Designing a minibinder against an Acidaminobacter CxxC motif-containing protein

The target is a CxxC motif-containing protein from Acidaminobacter, possibly just one domain of it.

Target sequence: MKLNSIKKEHKGSSDVQKIICKSCTAKCDMTYEFQTGQVAGNKCPRGEVYAKRYRPDAVKIRTYQLPVKNGHMKRLAVRTDSPISEDLSGVIEAELKSVALTAPIEAGEAVLTNVGGTGVALVATRKMPARHSV

Starting binder sequence: QSEEYRKFHREMTEYQFKLYPELRKEPGKPISDKVLKKYLSKIEDENDKLELIDYVELNNEFMRELAKQ

Backbone model:
Amino acid sequence: MKLNSIKKEHKGSSDVQKIICKSCTAKCDMTYEFQTGQVAGNKCPRGEVYAKRYRPDAVKIRTYQLPVKNGHMKRLAVRTDSPISEDLSGVIEAELKSVALTAPIEAGEAVLTNVGGTGVALVATRKMPARHSV
Amino acid sequence: QSEEYRKFHREMTEYQFKLYPELRKEPGKPISDKVLKKYLSKIEDENDKLELIDYVELNNEFMRELAKQ
Repeated sequence: MKLNSIKKEHKGSSDVQKIICKSCTAKCDMTYEFQTGQVAGNKCPRGEVYAKRYRPDAVKIRTYQLPVKNGHMKRLAVRTDSPISEDLSGVIEAELKSVALTAPIEAGEAVLTNVGGTGVALVATRKMPARHSV
Repeated sequence: QSEEYRKFHREMTEYQFKLYPELRKEPGKPISDKVLKKYLSKIEDENDKLELIDYVELNNEFMRELAKQ
């Protein structure tokens, strides 16, 4: 298993992220727990909103535009099947530089799976009919 | 060419009109480069820009094909 050993060293550090609130002058020292979505350390509702939106290592559904062969439009937006970190998004983006899809494509279709060995699938955000019958 | 093509064009048009209502001001016409540039200058998200560019190309082709009838 030549590549997966480097992905296992930081398991504990990914459970919680520390965030300093910049919504007001209190500058609360907050934590965001990835497993639960819970925010702690905020003194007002603005802190919770801030932590969920502006955490540097936020995991979220990410979207990419991919070229489409034989489609009525040139590109199709696809999105990850689960929330992913920015680091993982970088791996996926690098893999996608050489990828093109082929119409027809159905909305919600998993157009790619296990992208870059990450276990992430990419699903179509809308349909893309074929321009010419194949 | 066909029913599926017309349905797709209609769906994409309705989607883009929700985002950019001023596109409705000239229904039944190709969208000009000047109008496209105006909207692109207001958009920050690169995916949204590319989607609008691709829609405009779809719409202008569709309108040109209708004009041949």

All structures and outcomes here are computed predictions, and none has been tested experimentally.

Problem: The binder's E4, in helix 1, rests against target P129, while its E51, in helix 4, only grazes target Q65, M73 and R126. What do the swaps E4M and E51L do?

Solution: The pair is predicted to be harmful, so the starting design remains the current lead. The variant cannot be placed reliably on the target. Both swaps remove negative charge, which may matter on a surface rich in lysine and arginine.

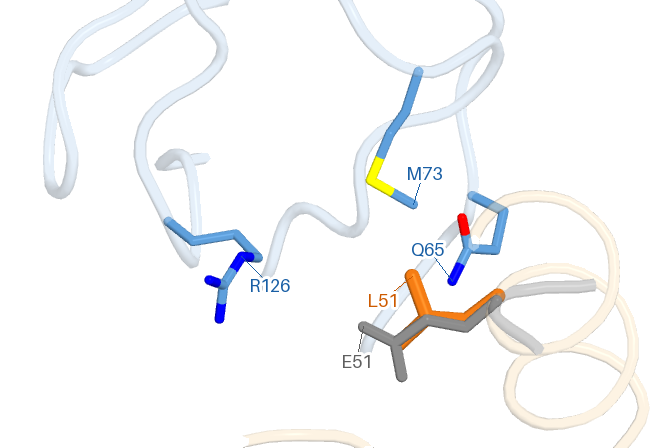
E51L is shown near target Q65, M73 and R126, with the old side chain in gray, the new one in orange and target residues in blue. The close-ups each come from a single predicted structure, whose polar contacts are dashed; the description keeps to bonds found in a majority of the models.

Problem: In binder helix 1, Y5 touches target H72, and F8 lies against target H72, M73 and P129. How does a variant with Y5S and F8M fare?

Solution: The predicted effect is strongly negative, and no dependable binding mode emerges. Losing both rings probably leaves this patch poorly covered, though the swaps cannot be judged separately.

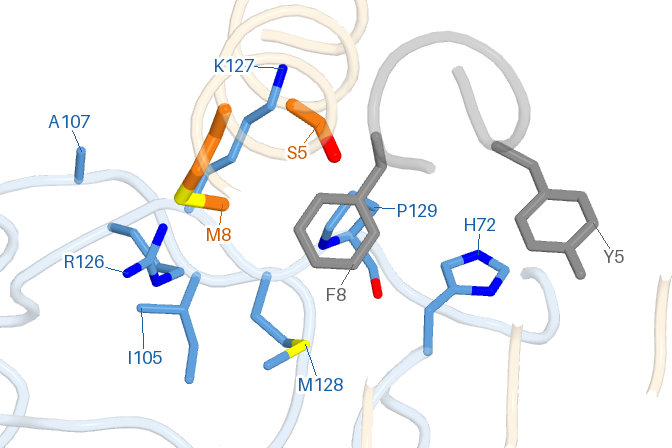
F8M and Y5S are overlaid on the earlier design's pose, near target H72, P129 and neighboring residues.

Problem: Binder Y5 meets target H72, M12 meets target M73 and R126, Y15 meets target R126, and Y55 brushes target M73. What follows from Y5L, M12E, Y15E and Y55F?

Solution: Together they are predicted to destabilize the complex severely, leaving its arrangement uncertain. One possible cause is M12E, which puts a charge where a nonpolar side chain met the target's methionine.

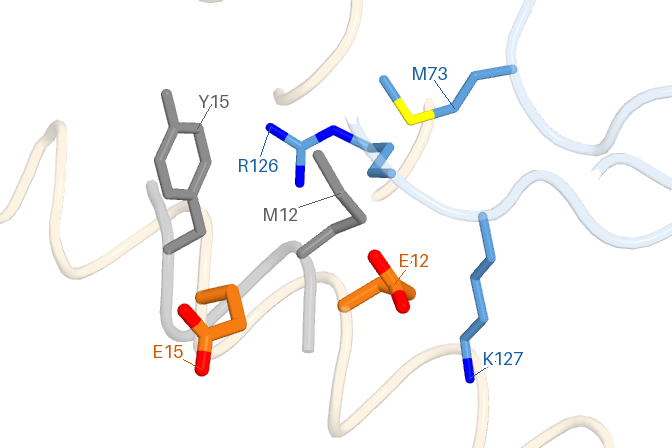
M12E and Y15E are overlaid on the earlier design's pose beside target M73, R126 and K127.

Problem: Binder Y5 sits against target H72, and E61, in helix 4, forms a salt bridge with target R131. What happens with Y5H and E61T?

Solution: This variant is predicted to be very harmful and has no well-defined position on the target. Threonine is short and uncharged, so losing the salt bridge may contribute.

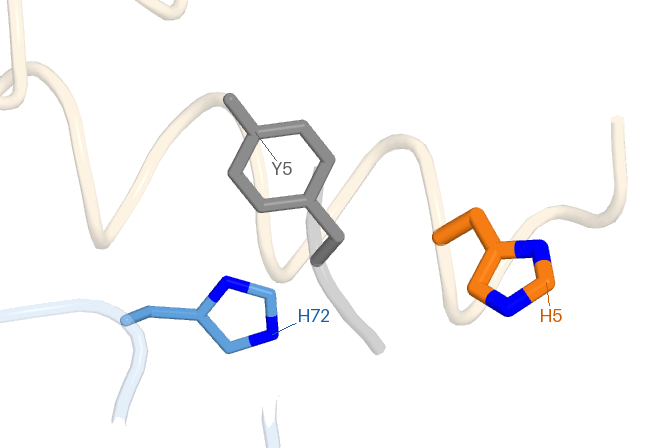
Y5H is overlaid on the earlier design's pose next to target H72.

Problem: Binder Y15 leans on target R126, whereas E22, in helix 2, makes no lasting contact. What is the effect of Y15R with E22D?

Solution: The predicted effect is positive, and both swaps enter the current lead. R15 still lies against target R126 despite their like charges, and D22 stays off the interface. Arginines can stack their flat ends, which might make the pairing tolerable, but the contacts do not explain the gain.

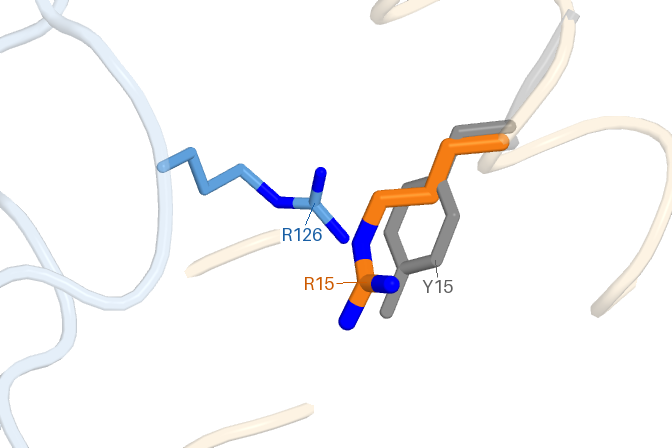
Y15R is shown beside target R126.

Problem: Binder E4 touches target P129. D54, in helix 4, touches target M73 and holds target R75 through both a salt bridge and a backbone hydrogen bond. How do E4I and D54E change things?

Solution: A large destabilization is predicted, with no trustworthy placement. Glutamate keeps the charge, but its extra length may spoil the backbone hydrogen bond. E4I could also be responsible.

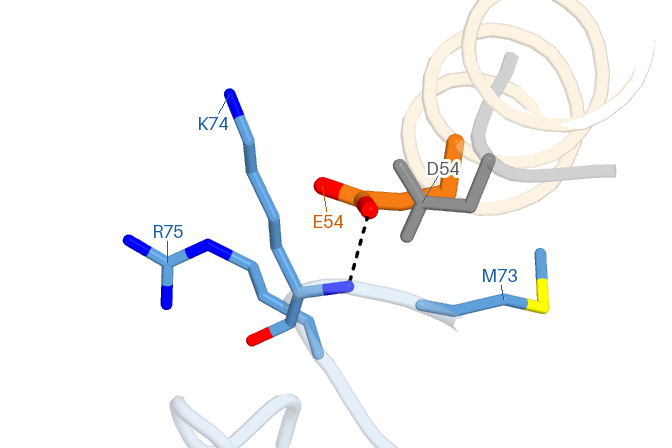
D54E is shown with target M73, K74 and R75.

Problem: Binder E4, Y5 and Y55 lie by target P129, H72 and M73, respectively, the last only loosely. Binder N47, in helix 4, hydrogen-bonds with target Q65 and the backbone of target T63. What comes of E4K, Y5H, N47E and Y55F?

Solution: The set is predicted to be highly harmful, and the binder's position becomes unclear. Disrupting N47's hydrogen bonds or bringing lysine toward a positive surface could each play a part.

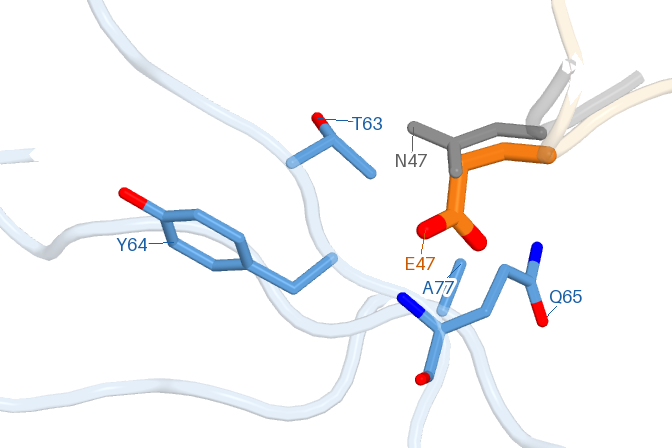
N47E is overlaid on the earlier design's pose near target T63, Y64, Q65 and A77.

Problem: In the current lead, E4 contacts target P129 and E11, also in helix 1, skims target K127. What do E4K and E11L do together?

Solution: Their predicted effect is sharply negative, and no convincing complex forms in the model. Helix 1 becomes more positive, which plausibly sets it against the target's own positive charges.

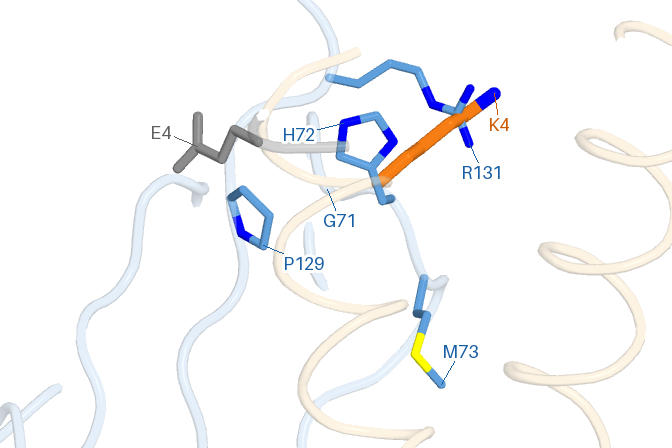
E4K is overlaid on the earlier design's pose near target P129, R131 and neighboring residues.

Problem: In binder helix 4, I53 just reaches target R75, and Y55 just reaches target M73. How does the design respond to I53W and Y55K?

Solution: The swaps are predicted to destabilize the complex greatly, and its geometry is unresolved. Such faint original contacts explain little. The added bulk or charge may disturb the helix around binder D54.

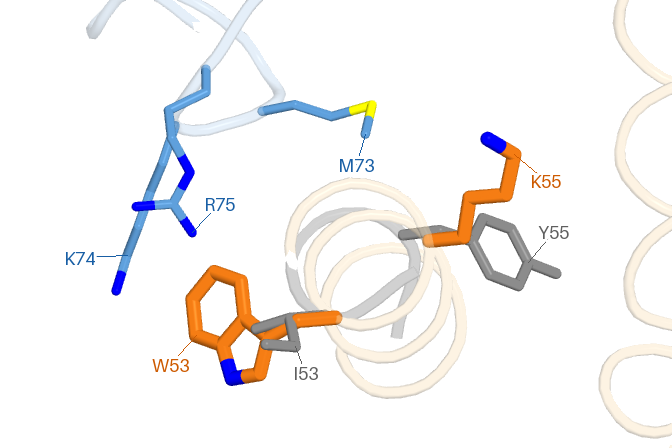
Y55K and I53W are overlaid on the earlier design's pose beside target M73, K74 and R75.

Problem: Binder M12 nestles against target M73 and R126, while D54 contacts target M73 and bonds with target R75. What results from M12L and D54G?

Solution: The prediction is that they do serious harm, with no reliable fit to the target. Glycine cannot make aspartate's side-chain bonds and tends to loosen helices, so it is the likelier cause, though M12L is not tested alone.

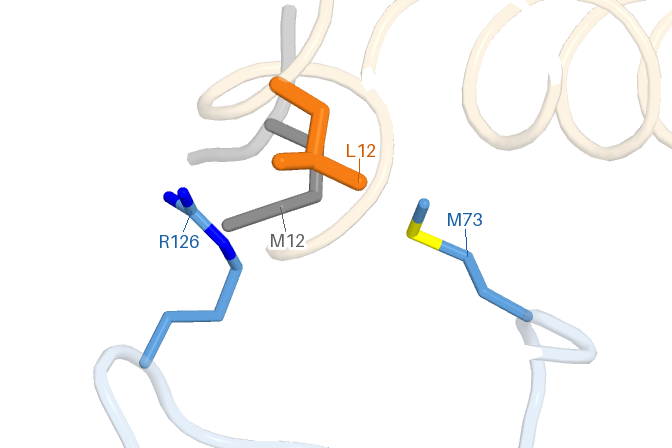
M12L is shown with target M73 and R126.

Problem: Binder F8 contacts target H72, M73, M128 and P129. Binder E51, D54 and E57 form salt bridges with target R126, R75 and K74, respectively. What about F8I, E51D, D54N and E57R?

Solution: The predicted effect is heavily negative. The binder shifts to a different pose, with I8 against target V49, D51 against target Y54, N54 grazing target V59, and R57 grazing target L3, K7 and P56. Losing the ring and altering the acids together probably erases the match to the original site.

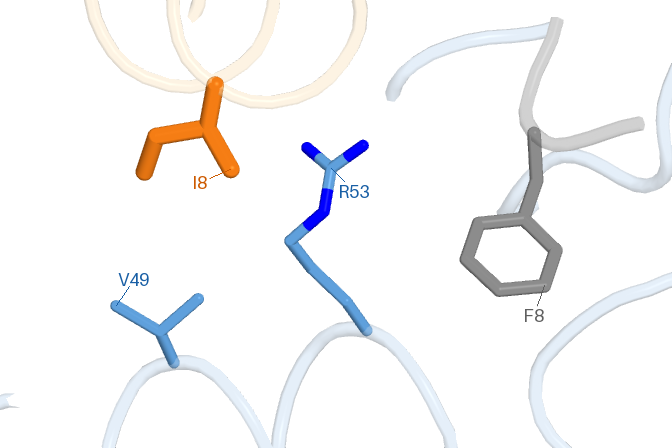
F8I is shown near target V49 and R53, with the old binder overlaid on the new pose.

Problem: Binder D54 pairs with target R75, and E61 with target R131. Where do D54M and E61D lead?

Solution: They are predicted to be very destabilizing, and the model settles on no clear arrangement. Methionine offers neither the charge nor the hydrogen bonding of D54, and the shorter D61 may struggle to reach its partner.

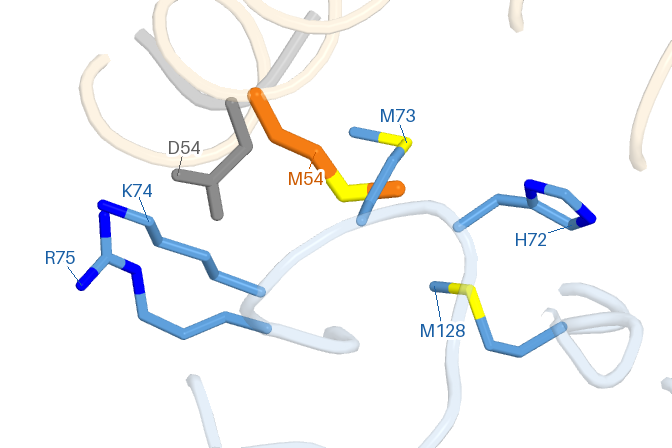
D54M is overlaid on the earlier design's pose near target M73, K74, R75 and neighboring residues.

Problem: Binder Y5 lies beside target H72, and L58, in helix 4, beside target M73. What happens with Y5E and L58F?

Solution: The pair is predicted to be helpful and joins the current lead. E5 keeps the contact with target H72, F58 reaches both target H72 and M73, and binder D54 now also presses against target R75. The larger ring may fill the space better, and glutamate may suit the positive surroundings. Position 5 evidently can do without a ring in this setting.

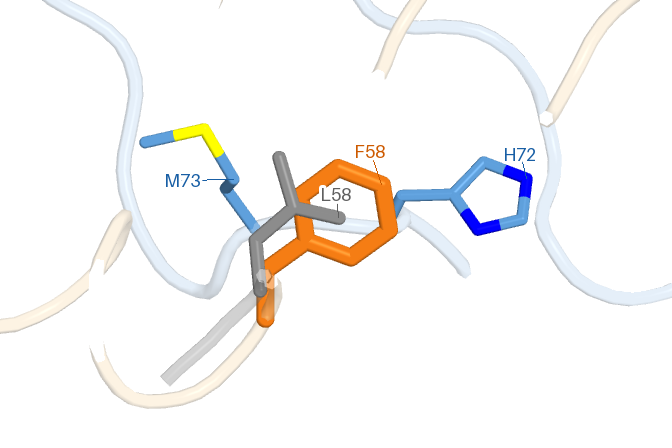
L58F is shown with target H72 and M73.

Problem: Binder K7, in helix 1, is near the like charge of target K127, and L50, in helix 4, touches target Q65 and R75. Binder P27, in a loop, and L66, in helix 4, make no regular contact. What do K7E, P27K, L50M and L66K do?

Solution: They are predicted to stabilize the complex, and all are carried into the current lead. E7 only skims target K127, M50 keeps the leucine's partners, and K27 and K66 stay off the interface. Relief of charge repulsion is a reasonable explanation, although no swap is isolated.

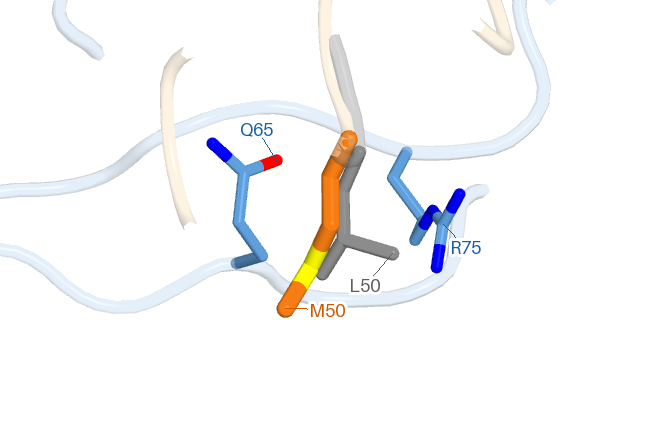
L50M is shown with target Q65 and R75.

Problem: Binder E4 still touches target P129, and E51 now has a salt bridge with target R126. How do E4M and E51L fare in this background?

Solution: Here the predicted effect is strongly negative. M4 stays against target P129, but L51 meets target Q65 and gives up the salt bridge. Binder F8 also loses target M128, and D54 loses target M73. The bridge may help seat the whole interface.

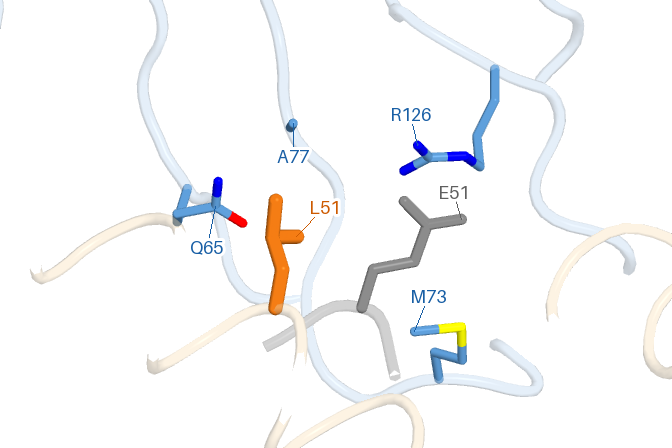
E51L is shown with target Q65, M73, A77 and R126.

Problem: Binder E51 pairs with target R126, while F58 covers target H72 and M73. What is the result of E51R and F58N?

Solution: Considerable harm is predicted, and the binder can no longer be positioned with confidence. Arginine probably turns attraction into repulsion, while small, polar asparagine is a poor substitute for the ring.

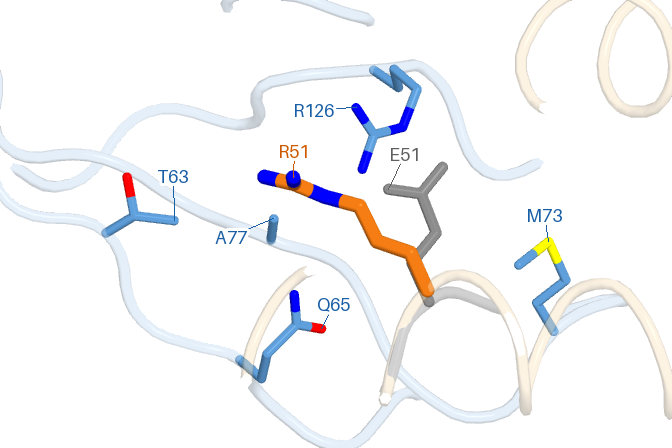
E51R is overlaid on the earlier design's pose near target R126, Q65 and neighboring residues.

Problem: Binder F58 spans target H72 and M73, and E61 bridges to target R131. What do F58M and E61A bring?

Solution: The variant is predicted to destabilize the complex. M58 retains only target M73, and A61 makes no lasting contact. Either the reduced coverage or the missing salt bridge could account for the decline.

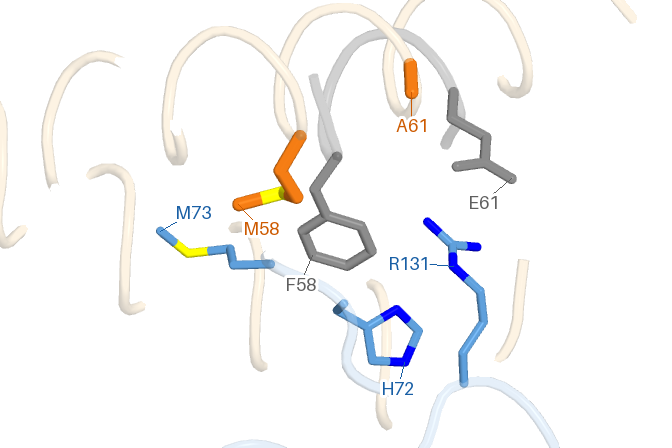
F58M and E61A are shown with target H72, M73 and R131.

Problem: Binder F8 is surrounded by target H72, M73, K127, M128 and P129, and R15 lies along target R126. How do F8Y and R15K perform?

Solution: The predicted effect is negative. Y8 keeps the ring's contacts and adds a hydrogen bond to the backbone of target K127, while K15 stays against the like-charged target R126. The contacts do not explain the loss. Burying a hydroxyl may be costly, or lysine may stack less well than arginine.

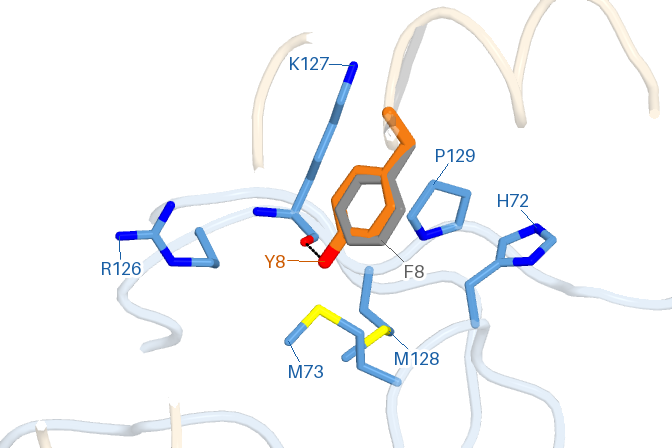
F8Y is shown among target H72, M73, R126, K127, M128 and P129.

Problem: Binder E11 forms a salt bridge with target K127, and E57 forms one with target K74. What do E11Y and E57R do?

Solution: They are predicted to be harmful, so the current lead stands. Y11 rests against target R126 and K127, while R57 faces the like charges of target K74 and R75. Binder N47 gains contact with target T63, but D54 loses target M73 and its hydrogen bond to the target R75 backbone. The new packing probably cannot repay the lost charge pairing.

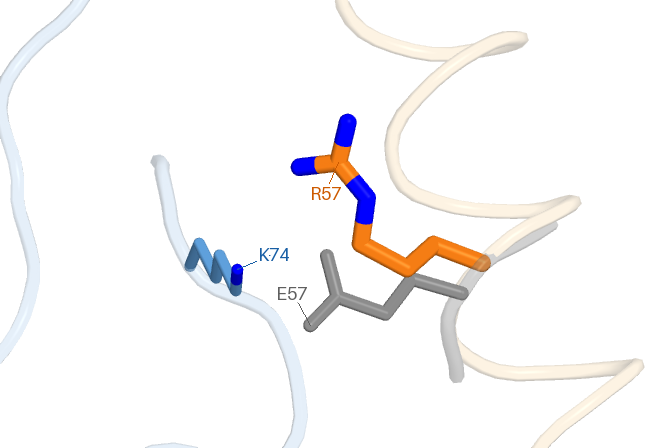
E57R is shown beside target K74.

The best design overall carries Y5E, K7E, Y15R, E22D, P27K, L50M, L58F and L66K. It is predicted to be far better than the start, with a confidently modelled interface.

Final binder sequence: QSEEEREFHREMTERQFKLYPDLRKEKGKPISDKVLKKYLSKIEDENDKMELIDYVEFNNEFMREKAKQ

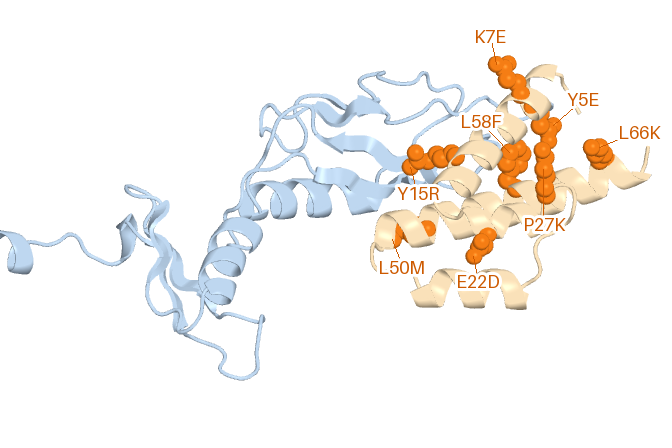
The final complex is shown with the target in pale blue, the binder in pale orange and side chains that differ from the start as orange spheres.

For this target, the predictions favor a binder whose helices 1 and 4 present a nonpolar center bordered by acids. Phenylalanines at binder positions 8 and 58, with M12, cover the patch around target H72, M73 and P129. Aspartate at binder position 54 suits both the backbone and the side chain of target R75, and every variant replacing it fares much worse. Binder glutamates 11, 51, 57 and 61 pair with target K127, R126, K74 and R131, respectively. Around them, binder E4, E5, R15 and M50 rest against target P129, H72, R126 and Q65.

The predictions argue against shrinking the central rings, changing the length or charge of D54, and replacing the paired acids with nonpolar or positive side chains. Binder R15 shows that a positive residue can be tolerated in some places, and the F8Y variant shows that an added hydrogen bond does not guarantee improvement. Because the swaps always come in groups, these preferences for individual positions remain inferences.